The target was the negative regulator GrlR from Acinetobacter.

Target sequence: MKDGIFYVVFRNSGHGFGEGTVVINNNKINGGDPNHTYSGHIEDNLVKLTVHKHRKSALSIFDQESNYRINLTFQESGFGFSLKGHVEDNQNITIEADAKFIGELAI

Starting nanobody, numbered sequentially along the chain: QVQLVESGGGLAKPGGSLRLSCVATGTDIFVATLGWYRQAPGKDRELVAEINFLGDTKYADSVKGRFTISRDDAKNAVYLQMSDLKSEDTAVYYCNILRTRGGYGGSYVYDYWGQGTRVTVSS

Computed backbone of the complex, before any changes:
């Protein structure tokens, strides 16, 4: 993935569970949505992401833990990237995401 | 209030072309999956084409190579270019906007439909 500002939509089993903005700079990823922060890095085609729940949610798939590690592989798709993977400690919780470039970083 | 306004339907001859348009007001389509569905008399509504947030498309087998879905996020619109029309394409065509997002208390599903535009293909 190139450096930039991306809009990301996250899904579990086809259902959206979050969307937000991330910044990618030098293989580091940082961003958030109203309920979560995202931080991580890119190694080859693998994204290793930590999702921190900064607000309580009664129906979030992340209700039991404040932090989750998610491993995603990515590929180019349309005007962005399609990502697929799972929660690191639970292969049954699949995560999908779409990331669309929306802007350049400040110099 | 969300409204979807379809236009561009009408009468065509076999082998002809039509362009369907759907303009949304009251919601932003940027993150949504957009679709065209159709319903022929006495039949169930079926997916014709869809286009997601990234611009990836899916088509029913019966329309592949003849129909092209596109989106214009700046105009808040989705289109269906219909070419090489056949009598079996006769139906009411419906625009669909589907958005799911997370929030307090889980996922939200926003599933909006237009009123439909009639397409008739006859010799």
């Amino acid at each position: 993935m190139k450096d930039g500002i991306f809009y990301v939509v996250f899904r579990n089993s086809g259902h959206g569970f979050g969307e937000g903005t991330v910044v990618i700079n030098n293989n580091k990823i940082n961003g958030g949505d109203p309920n979560h922060t995202y931080s991580g890095h890119i190694e080859d085609n693998l994204v290793k992401l930590t999702v921190h729940k900064h607000r309580k949610s009664a129906l979030s798939i992340f209700d039991q833990e404040s932090n989750y590690r998610i491993n995603l592989t990515f590929q180019e798709s349309g005007f962005g990237f399609s990502l697929k993977g799972h929660v690191e400690d639970n292969q049954n919780i699949t995560i999908e995401a779409d990331a669309k470039f929306i802007g350049e970083l400040a110099i | 209030q969300v409204q979807l306004v379809e236009s561009g339907g009408g009468l065509a001859k076999p082998g002809g072309s039509l362009r369907l348009s759907c303009v949304a007001t009251g919601t932003d389509i940027f993150v949504a999956t957009l679709g065209w569905y159709r319903q022929a008399p006495g039949k169930d509504r079926e997916l014709v084409a869809e286009i997601n947030f990234l611009g990836d498309t899916k088509y029913a087998d019966s329309v592949k190579g003849r129909f092209t879905i596109s989106r214009d996020d700046a105009k808040n619109a989705v289109y269906l270019q219909m070419s090489d029309l056949k009598s079996e394409d006769t139906a009411v065509y419906y625009c669909n906007i589907l958005r799911t997002r997370g929030g307090y208390g889980g996922s939200y599903v926003y599933d909006y439909w237009g009123q439909g535009t009639r397409v008739t293909v006859s010799s």

Every structure and outcome described here was computed, and none came from an experiment.

Applied to the starting design, p.Tyr104Phe was predicted to disfavor binding. This CDR3 tyrosine had only grazed target Asn35 and Ser57. Without its hydroxyl the nanobody could not be placed reliably, so the contacts offered no explanation.

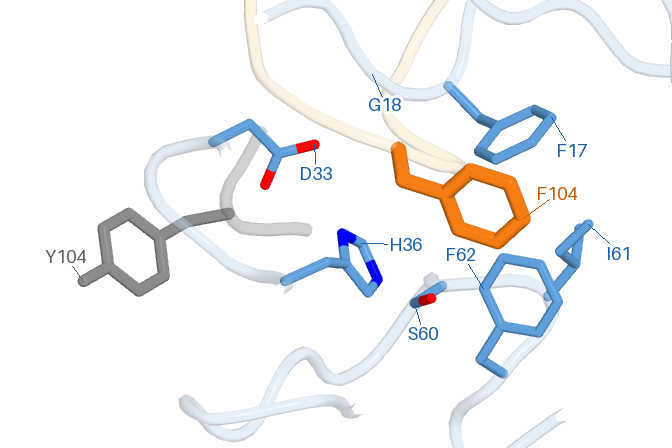
p.Tyr104Phe overlaid on the earlier pose near target Phe17, Asp33 and His36, with the old side chain gray, the new one orange and target residues blue. Here and below, any dashes link polar atoms that lie close in one sampled model; the text follows the consensus of the predictions, so the two can differ.

The predicted effect of p.Leu54Asp was much weaker binding. The CDR2 leucine had rested against target Ser77, Gly80, Asp98 and Lys100, with a main-chain hydrogen bond to Phe79. The mutant had no dependable pose, but partly burying a carboxylate near target Asp98 would plausibly be costly.

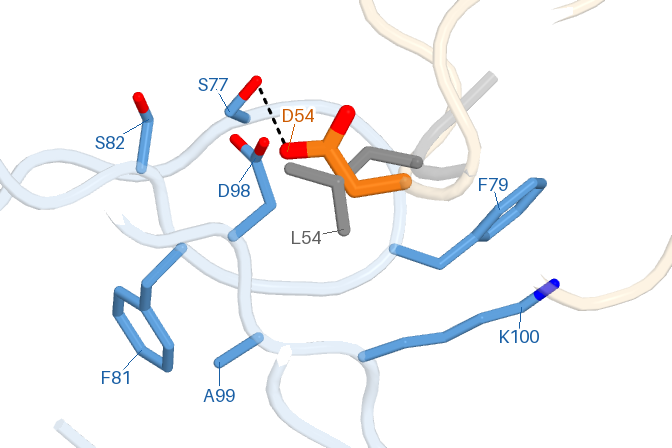
p.Leu54Asp with target Ser77, Phe79, Asp98 and Lys100.

Together, p.Tyr104Phe, p.Ser107Gly and p.Tyr108Lys made for a better predicted binder, which became the running best. The pose shifted, and Phe104 settled among target Phe10, Phe17, His36, Val51, Phe62 and Ile70, a largely hydrophobic pocket, with its backbone bonded to Asp33. Ser107 had hydrogen-bonded to the backbone of target Gly16, whereas Gly107 paired main chain to main chain with Phe17. Neither residue at 108 held a steady contact. Since p.Tyr104Phe had hurt on its own, the gain needed at least one of its companions, perhaps because glycine let the loop reach the pocket.

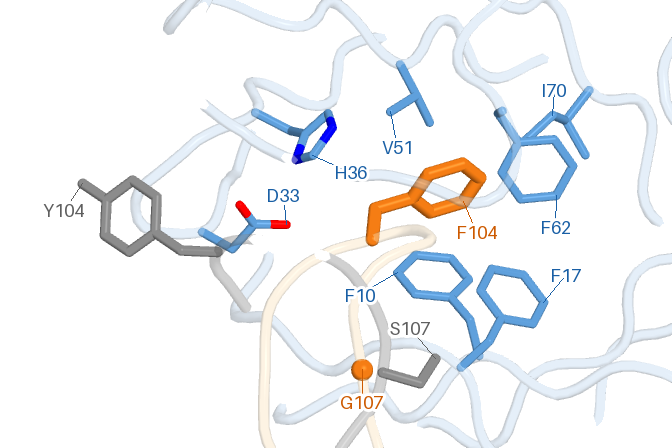
p.Tyr104Phe and p.Ser107Gly, with the old binder overlaid on the new pose, among target Phe10, Phe17, His36 and Phe62.

Applied to the running best, p.Gly107Pro strongly disfavored binding in the model. No convincing pose emerged. Proline lacks an amide hydrogen and restricts the backbone, and either could have spoiled the glycine's pairing with target Phe17.

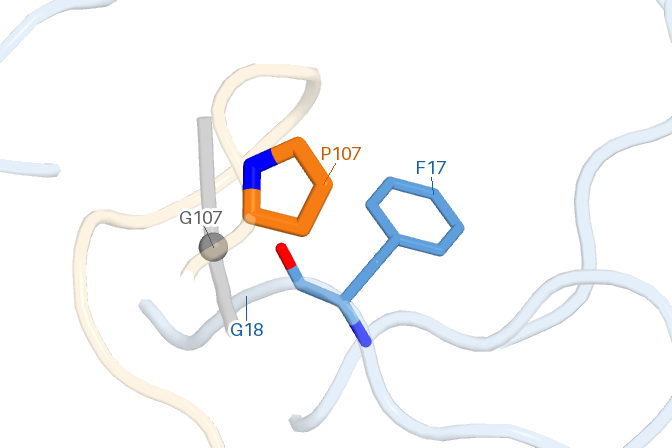
p.Gly107Pro beside target Phe17 and Gly18.

With p.Gly102Ala, binding was expected to get much weaker. This CDR3 glycine had hydrogen-bonded through its backbone to target Glu19, and the mutant could not be positioned with any certainty. So large a penalty for a methyl group suggested that the loop needed a conformation only glycine adopts easily.

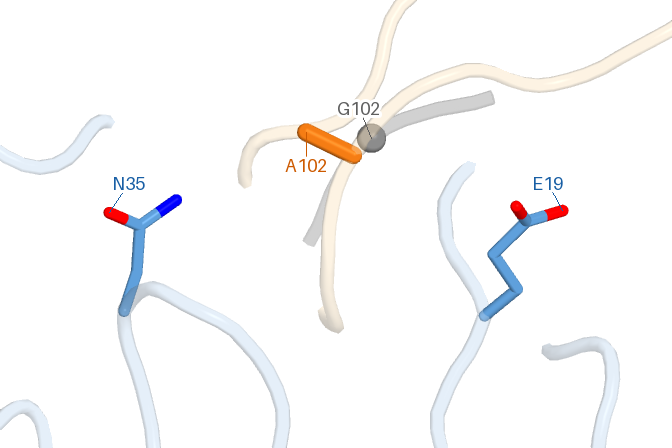
p.Gly102Ala with target Glu19 and Asn35.

The combination of p.Phe53Tyr, p.Asp56Tyr and p.Arg101Lys made for a worse predicted binder. In CDR2, Tyr53 kept the phenylalanine's contacts with target Tyr7, Val9, Asp98 and Lys100 and added hydrogen bonds to the backbone of Val9 and Asp98. Tyr56, however, gave up the aspartate's hydrogen bond to target Ser77, and CDR3 residue 101 merely brushed Glu19 either way. The lost bond was a reasonable suspect, though no mutant isolated it.

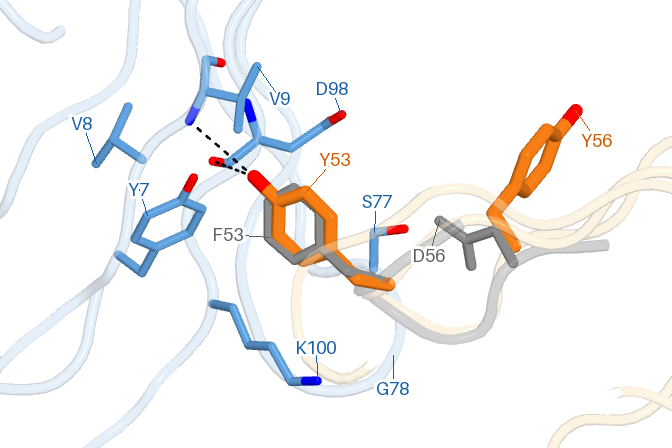
p.Phe53Tyr and p.Asp56Tyr with target Tyr7, Val9, Ser77, Asp98 and Lys100.

On its own, p.Phe53Ile favored binding in the calculation and was carried forward. Isoleucine no longer reached target Val9, but it still lay against Tyr7, Asp98 and Lys100 and kept the backbone bond to Lys100. The neighboring binder residue, Leu54, gained contact with target Ser82, so the smaller, β-branched side chain may have let CDR2 sit more snugly.

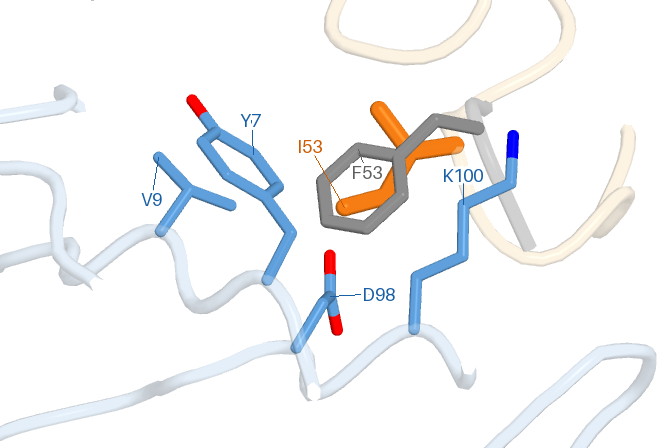
p.Phe53Ile with target Tyr7, Val9, Asp98 and Lys100.

After p.Thr100Leu, predicted binding was neither stronger nor weaker, and threonine stayed. Both side chains at this CDR3 position covered target Val9, Gly16 and Gly18, while binder Val109 lost touch with target His15 and Gly16 in the mutant. The extra hydrophobic bulk apparently brought no net benefit.

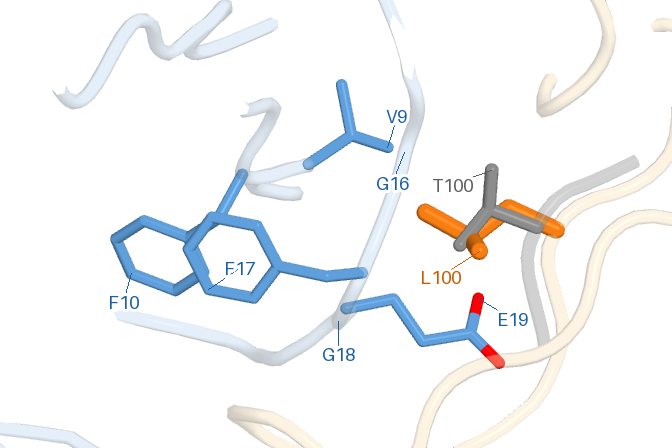
p.Thr100Leu with target Val9, Gly16 and Gly18.

Against the target, p.Ile53Leu, p.Gly105Asp and p.Gly106His made for a far worse binder in the model. Leu53 lost the contact with target Tyr7. In CDR3, both glycines had formed main-chain hydrogen bonds with target Phe17, and Gly105 also with Ile61, but their replacements only skimmed the surface. Binder Phe104 came away from Phe17 as well. Disrupted backbone pairing seemed the likeliest cause, although the mutations were not tested separately.

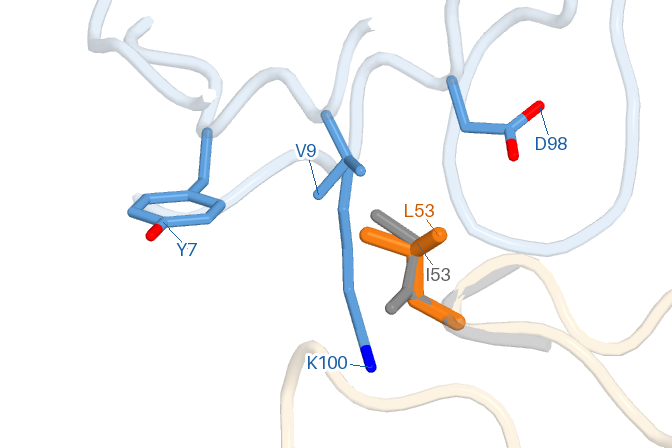
p.Ile53Leu with target Tyr7, Val9, Asp98 and Lys100.

Applied to the running best, the reversion p.Phe104Tyr was computed to disfavor binding. The ring still met target Phe10, His36, Val51 and Ile70 but lost Phe17 and Phe62, and binder Gly105 and Gly106 lost their bonds to Ile61 and Phe17, respectively. In this pose, unlike the starting one, the ring occupied a pocket, which seemed to accommodate a hydroxyl poorly.

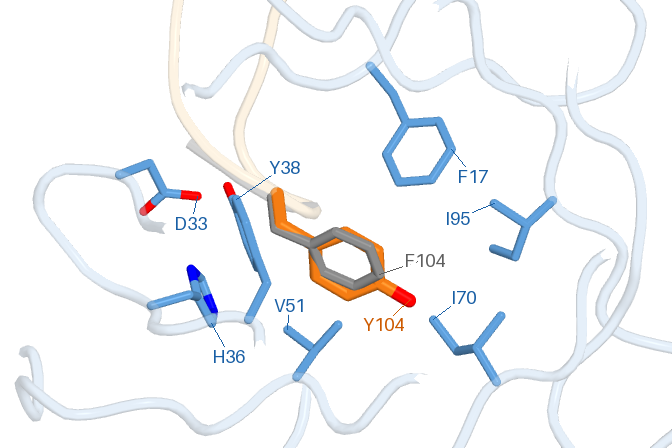
p.Phe104Tyr among target Phe17, His36, Tyr38, Val51 and Ile70.

The modelled result of p.Gly102Tyr was far weaker binding. The backbone bonds to target Glu19 survived, but the ring found no packing partner, and binder Gly106 lost its bond to target Phe17. As with alanine, a side chain here probably strained the loop.

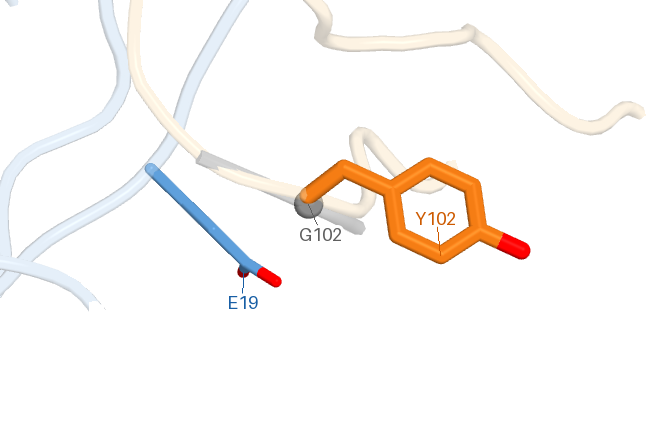
p.Gly102Tyr beside target Glu19.

By prediction, p.Phe104Ser made for a worse binder. Serine hydrogen-bonded to target Asp33 and His36, but of the ring's packing partners only Phe10 remained. The Gly105 bond to target Ile61 and the Gly106 bond to Phe17 also disappeared. Polar contacts evidently did not make up for vacating the pocket.

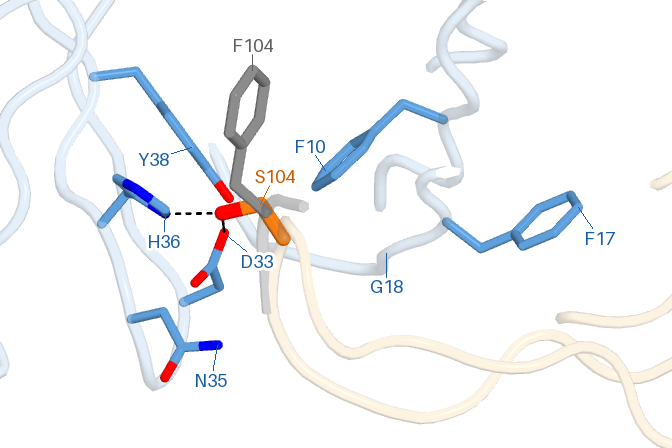
p.Phe104Ser with target Phe10, Phe17, Asp33, Asn35 and His36.

Introduced into CDR3 of the running best, p.Val109Tyr disfavored modelled binding. Tyrosine kept the valine's contacts with target His15 and Gly16 and added hydrogen bonds to the backbone of Gly14 and Gly16. The contacts therefore did not explain the decline.

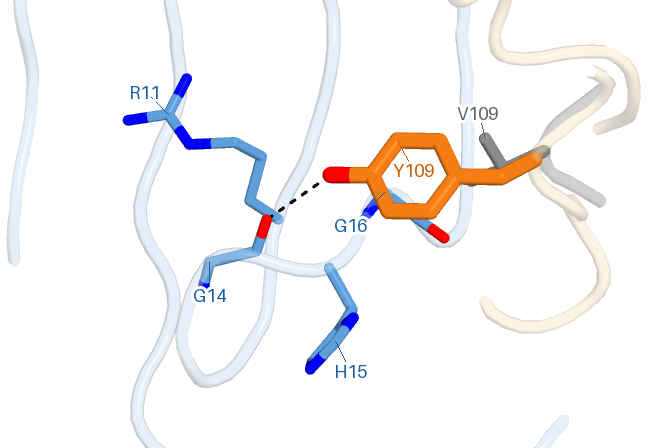
p.Val109Tyr with target Arg11, Gly14, His15 and Gly16.

The expected effect of p.Gly103Ser was stronger binding, and this mutant became the running best. The CDR3 glycine had been only loosely in touch with target Phe17, Gly18, Glu19 and Asp33. Serine nestled against Asp33 and Asn35 and hydrogen-bonded to Asn35. A small hydroxyl-bearing side chain seemed well matched to this polar patch beside the pocket.

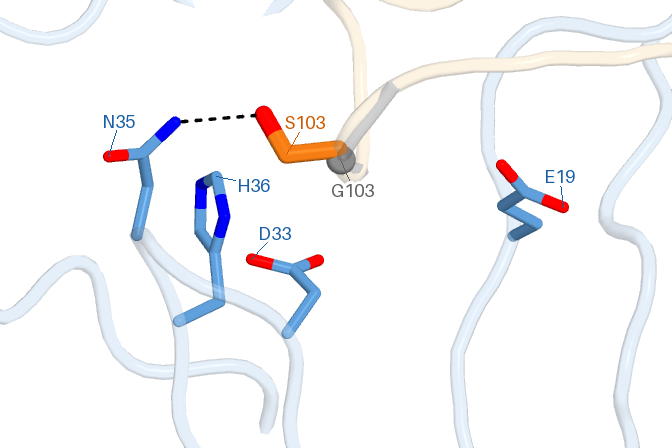
p.Gly103Ser with target Glu19, Asp33, Asn35 and His36.

Against the target, p.Gly106Pro made for a much worse predicted binder. Proline touched target Leu59 but forfeited the main-chain bond to Phe17, and binder Gly102 lost a bond to Glu19. New polar contacts, including a salt bridge from binder Arg101 to target Glu19, did not compensate. As with histidine here, the loop appeared unable to keep its backbone pairing.

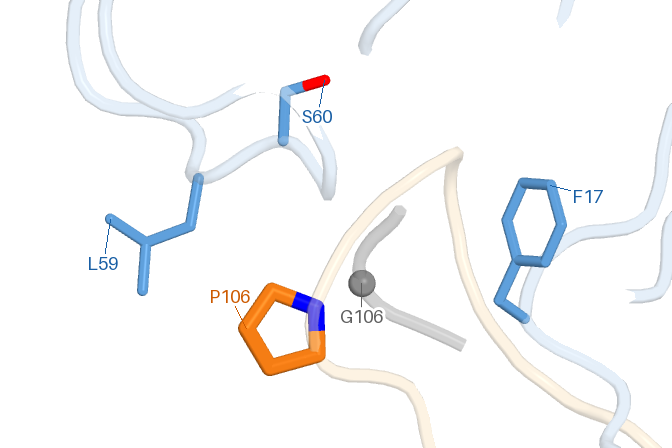
p.Gly106Pro with target Phe17, Leu59 and Ser60.

Applied together to the running best, p.Leu54Val, p.Arg99Asn and p.Thr100Tyr were predicted to disfavor binding strongly. Val54 lost target Ser82 but picked up Phe81 and Ala99, along with a main-chain bond to Gly78. In CDR3, Asn99 lost the arginine's salt bridge to target Glu19, although binder Arg101 formed one instead. Tyr100 reached target Arg11 but left Phe17 and Gly18. The CDR3 losses may have outweighed the CDR2 gains, but the blame could not be assigned to any one mutation.

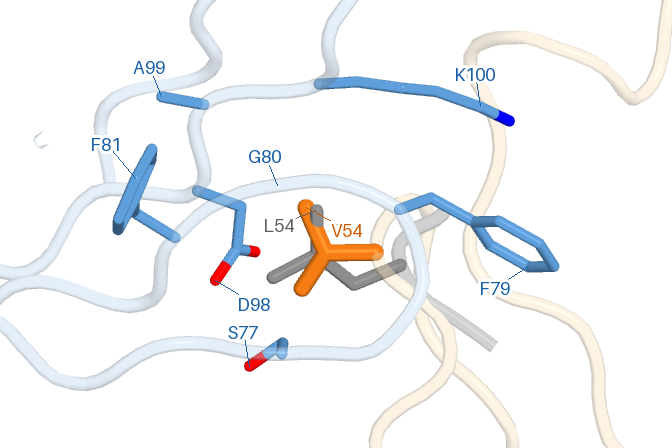
p.Leu54Val with target Ser77, Phe79, Gly80, Phe81 and Lys100.

The best design overall carried p.Phe53Ile, p.Gly103Ser, p.Tyr104Phe, p.Ser107Gly and p.Tyr108Lys. It was predicted to bind far better than the starting nanobody, with moderate confidence in the modelled interface.

Its sequence: QVQLVESGGGLAKPGGSLRLSCVATGTDIFVATLGWYRQAPGKDRELVAEINILGDTKYADSVKGRFTISRDDAKNAVYLQMSDLKSEDTAVYYCNILRTRGSFGGGKVYDYWGQGTRVTVSS

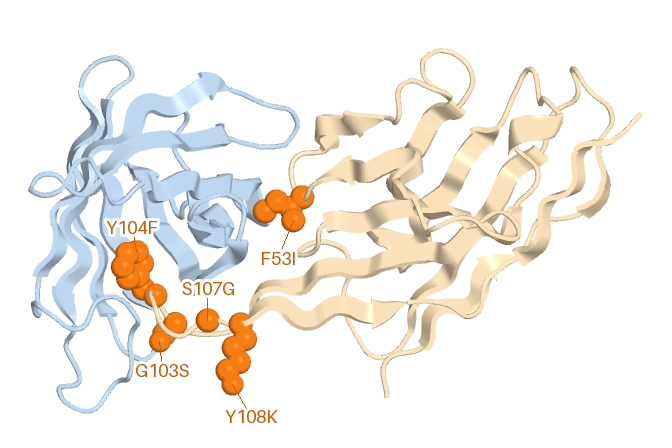
The whole final complex, with the target pale blue, the binder pale orange and the side chains that differ from the start as orange spheres.

The predictions favored a glycine-rich CDR3 whose backbone paired with the target strand carrying Phe17 and Glu19. That meant glycine at binder positions 102 and 105 to 107, phenylalanine at 104 in the pocket around target Phe10, Val51, Phe62 and Ile70, and a small polar serine at 103 against target Asp33 and Asn35. In CDR2 they favored aliphatic side chains, Ile53 and Leu54, over the surface around target Tyr7, Asp98 and Lys100. The best design also kept binder Asp56 bonded to target Ser77, and salt bridges from binder Asp73 to target Lys100 and binder Arg99 to target Glu19, though none of these was tested alone. The predictions argued against any side chain tried at 102, proline at 106 or 107, a hydroxyl in the pocket, aspartate at 54 and tyrosine at 109. Extra hydrogen bonds alone were no guarantee of better predicted binding.